Designing a minibinder against a Staphylococcus ribosomal protein

The target is a ribosomal protein eL8/eL30/eS12/Gadd45 domain-containing protein from Staphylococcus.

Target sequence: MNQQQILNFLGLAMRAGKVKTGESVILAELKKHRLKLVLIASDASDNTKNNLINKCHSYQTPYRIISHRDDLGDALGKSARVNIGITDQGFAKKLMSMIDE

Starting binder: MISRRELREKERELRELFAEAREEFEQMGSLEDFRWLIEYLKRTTLEEMREGGESPESIRSMRRVFEEALREAERALRRRR

Predicted starting complex, target first:
Amino acid sequence: MNQQQILNFLGLAMRAGKVKTGESVILAELKKHRLKLVLIASDASDNTKNNLINKCHSYQTPYRIISHRDDLGDALGKSARVNIGITDQGFAKKLMSMIDE
Amino acid sequence: MISRRELREKERELRELFAEAREEFEQMGSLEDFRWLIEYLKRTTLEEMREGGESPESIRSMRRVFEEALREAERALRRRR
């Protein structure tokens, strides 16, 4: 239930235009410091997770590992997604609060 | 500054977004989070419009969209008691 509330909020963030996804888009937005939070699918490979985490550290961007790629994709109305970027600080803070508690 | 047509289109899109999202959040028992989100979007959107030099009339028009959504969320919350 708590994870479903997080996914539901993520879907609203997507519909509100506060979400980016796609590896090249995420890297470009990270470099521009436009991402306020990166979500990484828990079932992404170790190599994928480590690479994304290293990039987040390099650009001083918080990240959280949550859910599974299919559930994340479904929340956005898209196919499976292993990385998701949140572009709005308020949405990012709210999501982290929900994930951390 | 955006045109009247652009403002009305954005208002319509937001109304549709909020109506659909309210039903989803209501089904999941998370209307309080939805209300928080509407209030957040209201504050930040209206602030951006003020900083962008939008007219008081346009700002009042957009404010009504958020207030309508908040009233609907509040009504739904009261039905759960």

Every structure and every effect on binding described here is predicted by computer, and none has been measured.

What happens with A21D, where the binder's Ala21, in its first helix, rests against the target's Leu12? The variant is expected to be a weaker binder than the starting design, which stays as the reference, the best design so far. No reliable bound structure emerges. Aspartate probably brings both extra bulk and a charge to a snug, greasy contact.

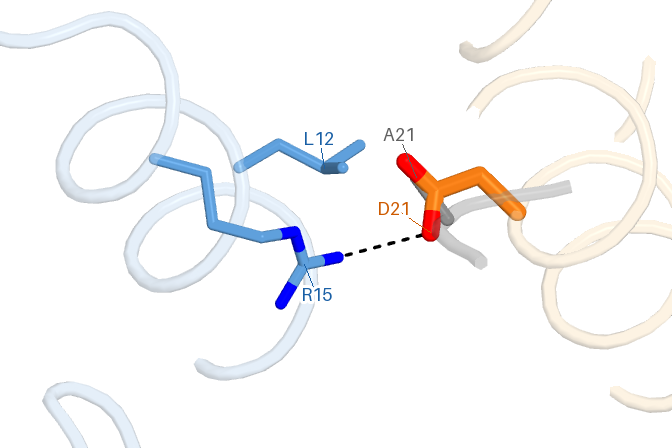
A21D beside the target's Leu12 and Arg15, with the old side chain in gray, the new one in orange and target residues in blue. Throughout, dashed lines are the polar contacts of just the one model drawn; only those that persist from model to model count as bonds in the text.

How does A21I fare, putting a hydrophobic residue at that same contact with the target's Leu12? This swap is also expected to hurt, and the binder cannot be placed with confidence. Isoleucine carries no charge, so the likelier problem is a shortage of room.

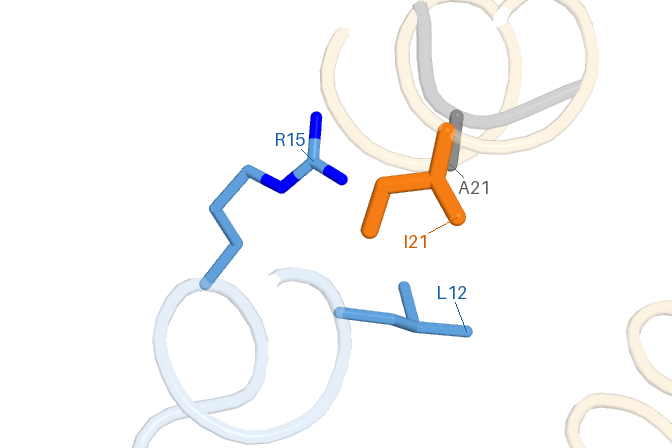
A21I, laid onto the reference pose, with the target's Leu12 and Arg15.

What about L17M, one turn earlier, where the binder's Leu17 touches the target's Leu12, Arg15 and Ala16? It is expected to make little difference, and the reference stands. Met17 keeps Leu12 and Arg15 but lets go of Ala16, which the binder's Leu41 picks up. A similarly sized hydrophobic chain seems able to do much the same job.

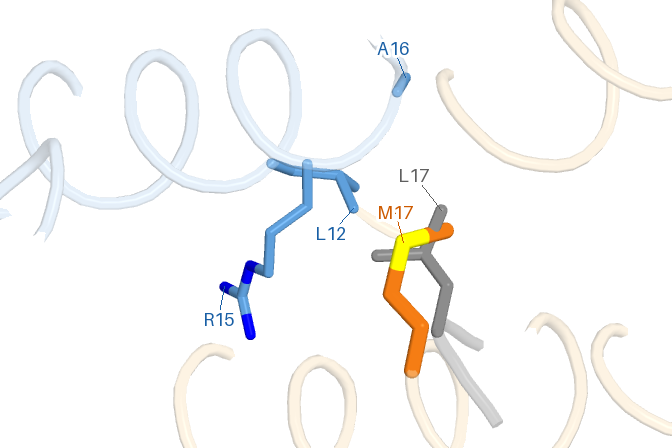
L17M with the target's Leu12, Arg15 and Ala16.

What does W36L do in the binder's second helix, where Trp36 lies against the target's Phe9 and Lys94? The result is expected to be a weaker binder, with no dependable placement on the target. Leucine probably cannot span the surface that the broad indole ring covers between an aromatic ring and a lysine's carbon chain.

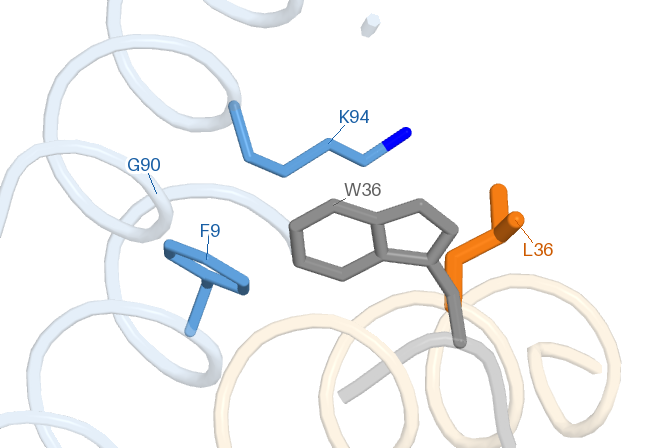
W36L with the target's Phe9, Gly90 and Lys94.

And L37K next door, where the binder's Leu37 nestles among the target's Phe9, Leu12 and Phe91? It is expected to hurt, and the complex becomes uncertain. Lysine would push a charge into a hydrophobic cluster, probably losing its surrounding water without finding a partner.

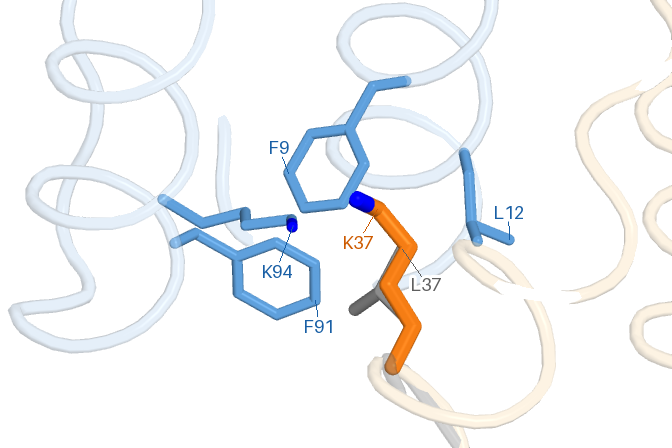
L37K, laid onto the reference pose, with the target's Phe9, Leu12, Phe91 and Lys94.

What follows from S30K, in the binder loop where Ser30 touches the target's Gln5? Again the variant is expected to be a weaker binder, and no convincing pose appears. The contacts do not explain why, though a small serine may suit the turn between the helices.

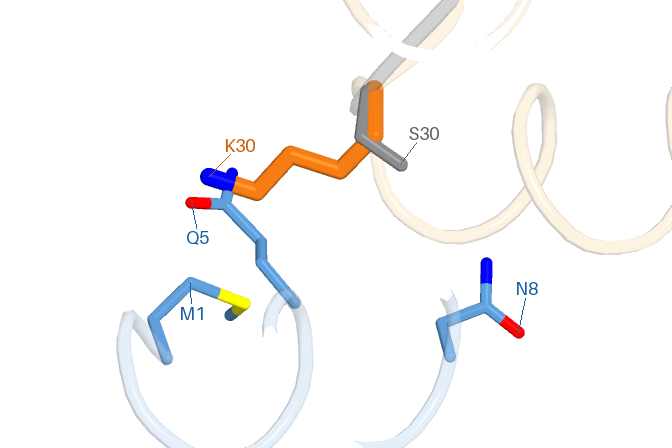
S30K, laid onto the reference pose, with the target's Met1, Gln5 and Asn8.

How does F25P turn out, replacing a ring in the binder's first helix that presses on the target's Phe9 and Leu12? Binding is expected to stay about the same, so the reference is kept. Pro25 makes no lasting target contact. The binder's Glu24 loses its salt bridge to Arg15 and its Met28 leaves Gln4, while its Trp36 gains Gly90. Proline usually disrupts helices, and these contacts do not account for the tolerance.

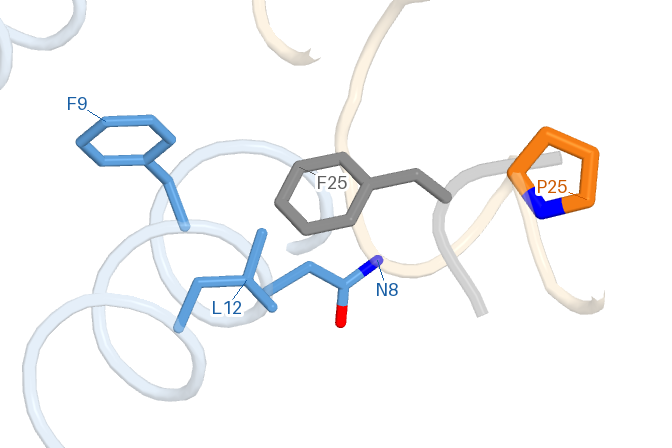
F25P with the target's Asn8, Phe9 and Leu12.

What if A21I, G29H and D33W come together? The binder's Ala21 touches the target's Leu12, its loop residue Gly29 grazes Gln5, and its Asp33, in the second helix, forms a salt bridge with Lys94. The set is expected to hurt and yields no trustworthy complex. A21I was already unfavorable alone, so this step says little about the other swaps, although tryptophan cannot keep the salt bridge.

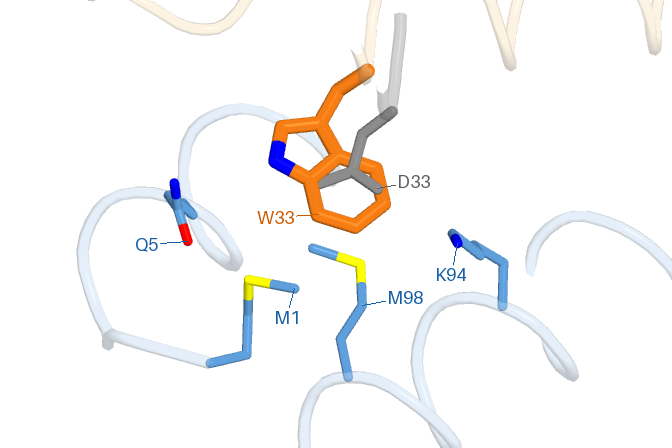
D33W with the target's Met1, Gln5, Lys94 and Met98.

Where does A21E lead, with a longer, more flexible side chain in place of the alanine facing the target's Leu12? It is expected to give a weaker binder, once more without a settled pose. Aspartate, isoleucine and glutamate differ in chemistry but are all larger than alanine, which points to tight space.

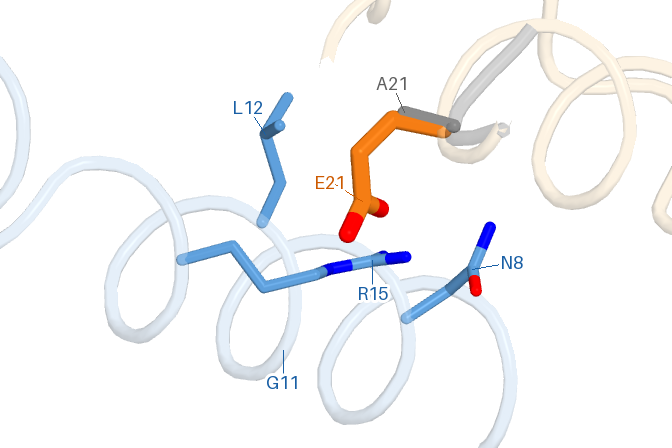
A21E, laid onto the reference pose, with the target's Asn8, Gly11, Leu12 and Arg15.

What comes of combining L17V, E24M and S30A? The binder's Leu17 touches the target's Leu12, Arg15 and Ala16, its Glu24 pairs with Arg15, and its Ser30 meets Gln5. Together the swaps are expected to hurt, and the binding position is left unresolved. Valine is shorter than leucine and less suited to a helix, but this step cannot single out a cause.

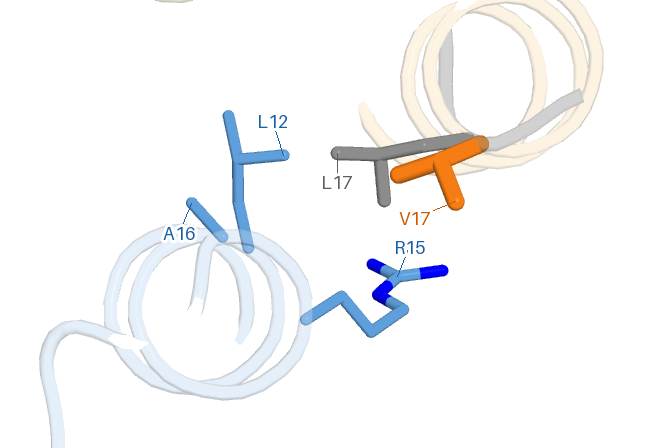
L17V, laid onto the reference pose, with the target's Leu12, Arg15 and Ala16.

What does E24M do alone, at the first-helix position that forms a salt bridge with the target's Arg15? This variant is expected to be a much stronger binder and becomes the reference. Met24 settles against Asn8, Phe9 and Leu12, and the binder's Glu20 now touches Arg15. The binder's Met28 loses Gln4 and its Leu37 loses Phe9. Covering this largely hydrophobic patch is probably worth more than an exposed charge pair. The previous step's loss therefore likely involved L17V, S30A or both.

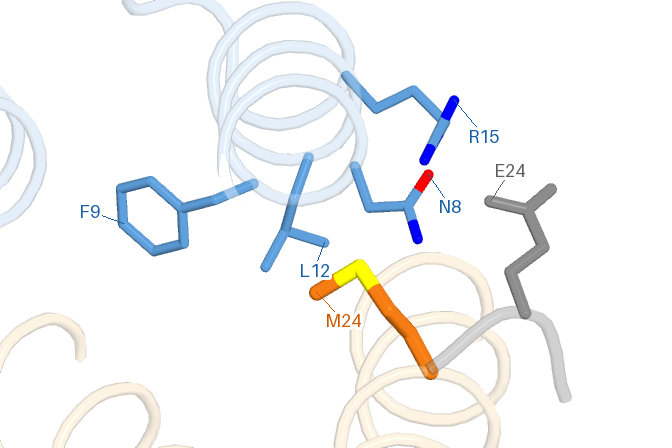
E24M with the target's Asn8, Phe9, Leu12 and Arg15.

How does L37Y compare, now that the binder's Leu37 rests only on the target's Phe91? It is expected to hurt badly and is dropped. Tyr37 reaches Leu12 as well as Phe91, but the binder's Leu17 loses Leu12 and Ala16, and its Glu20 loses Arg15. The bulky ring may wedge the first helix away from the target. Like lysine, tyrosine is longer than leucine and has a polar tip.

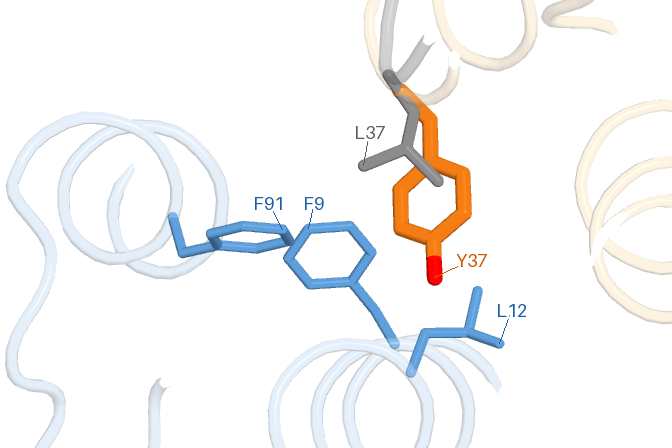
L37Y with the target's Phe9, Leu12 and Phe91.

What about M24Q, F25Y and L41P at once? The binder's Met24 covers the target's Asn8, Phe9 and Leu12, its Phe25 touches Phe9, and its Leu41, in the second helix, leans on Phe91. The variant is expected to be a far weaker binder. The binder shifts position, with Gln24 only brushing Asn8, Tyr25 holding no stable contact and Pro41 remaining on Phe91. Its Leu37 regains Phe9 while its Leu17 loses Ala16. Lost methionine packing and a proline-strained helix are both plausible causes, but they cannot be separated.

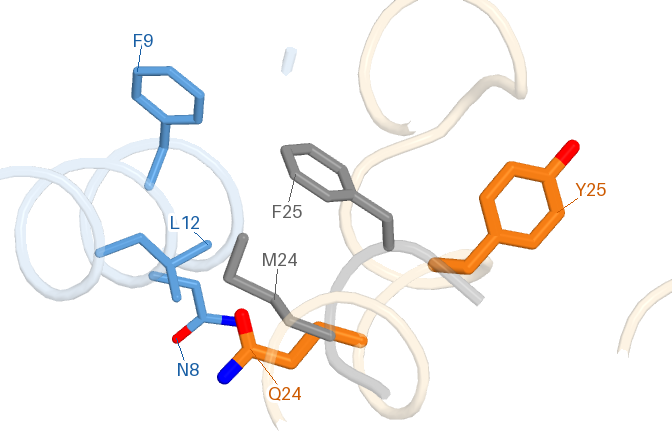
M24Q and F25Y with the target's Asn8, Phe9 and Leu12.

What is the effect of E13L, at a glutamate in the binder's first helix that has no regular contact with the target? It is expected to help and joins E24M in the reference. Leu13 makes no regular contact either, so the interface offers no explanation. Leucine might steady the binder's own helix.

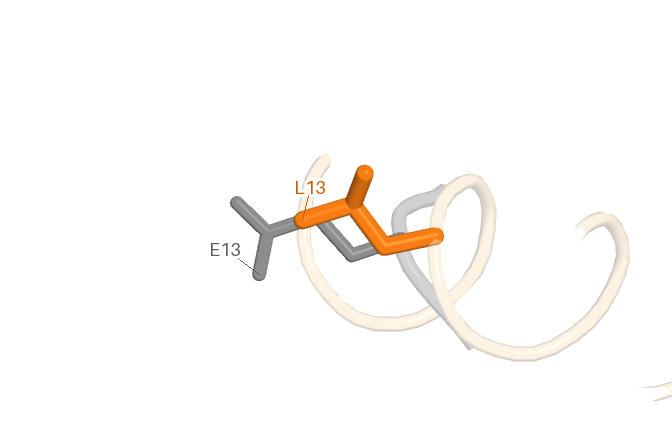
E13L, with no target residue near enough to be drawn.

How does L41Y go, where the binder's Leu41 leans on the target's Phe91? It is expected to hurt severely, so the reference stays. No credible bound arrangement is found. As at position 37, a rigid ring with a hydroxyl may not fit the space that leucine fills.

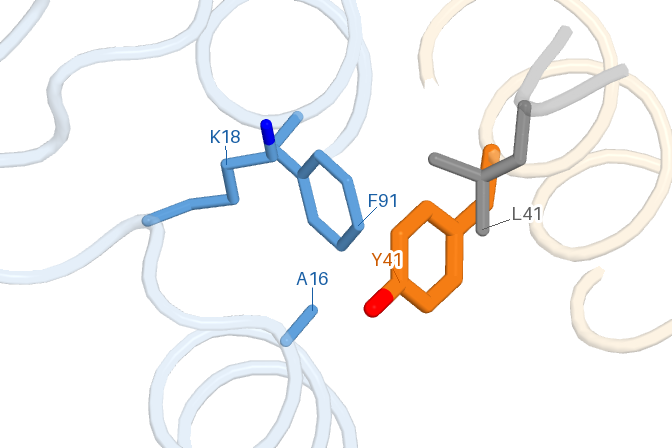
L41Y with the target's Ala16, Lys18 and Phe91.

What do Q27S, M28W and R79A do together? The binder's Met28, late in the first helix, touches the target's Gln5, while nearby Gln27 and the third helix's Arg79 have no persistent target contact. The variant is expected to be a stronger binder and becomes the reference. Trp28 spreads across Met1, Gln5, Asn8 and Met98, whereas Ser27 and Ala79 stay clear of the target. The binder's Asp33 stops packing against Lys94 but keeps the salt bridge. The ring's wider coverage is a plausible reason for the gain, though no swap was tested alone.

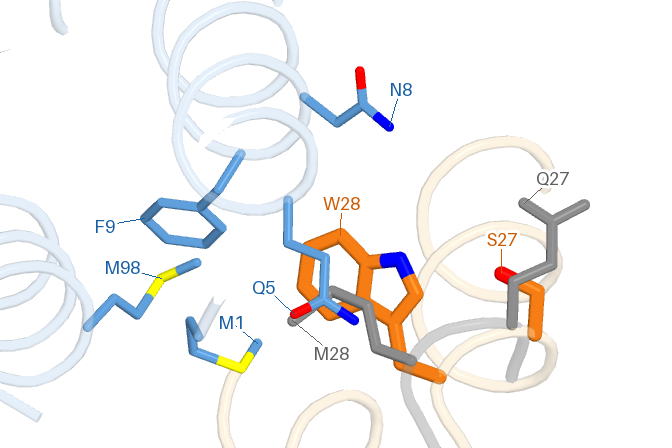
M28W and Q27S with the target's Met1, Gln5, Asn8, Phe9 and Met98.

Which design is best overall? It carries E13L, E24M, Q27S, M28W and R79A, has a confidently modelled interface, and is expected to be a much stronger binder than the start.

Final binder: MISRRELREKERLLRELFAEAREMFESWGSLEDFRWLIEYLKRTTLEEMREGGESPESIRSMRRVFEEALREAERALRARR

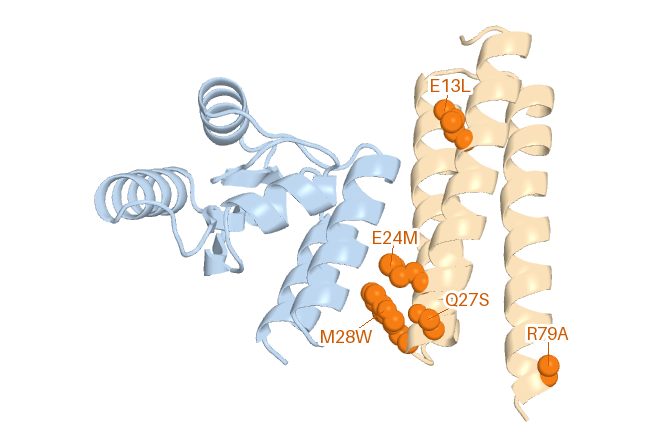
The final complex, with the target in pale blue, the binder in pale orange and the side chains that differ from the start as orange spheres.

So what does this target want from a binder? The predictions favor hydrophobic cover over the target's Phe9, Leu12 and Phe91. On the binder's first helix, that means leucine or methionine at 17, a small alanine at 21 and methionine at 24, the clearest single gain. The binder's Glu20 supplies the salt bridge to Arg15. Tryptophan at 28 and leucine at 13 belong to favored designs, with less certain roles, while Phe25 appeared replaceable in the starting design.

On the binder's second helix, the predictions favor a broad tryptophan at 36 and leucines at 37 and 41 against the target's Phe91. The binder's Asp33 pairs with Lys94. Its Tyr40 packs on Phe91 and hydrogen-bonds to Asp88 and the backbone of Gly90, though it was never varied. The predictions argue against larger residues at binder position 21, leucine at 36, lysine at 30 or 37, and tyrosine at 37 or 41.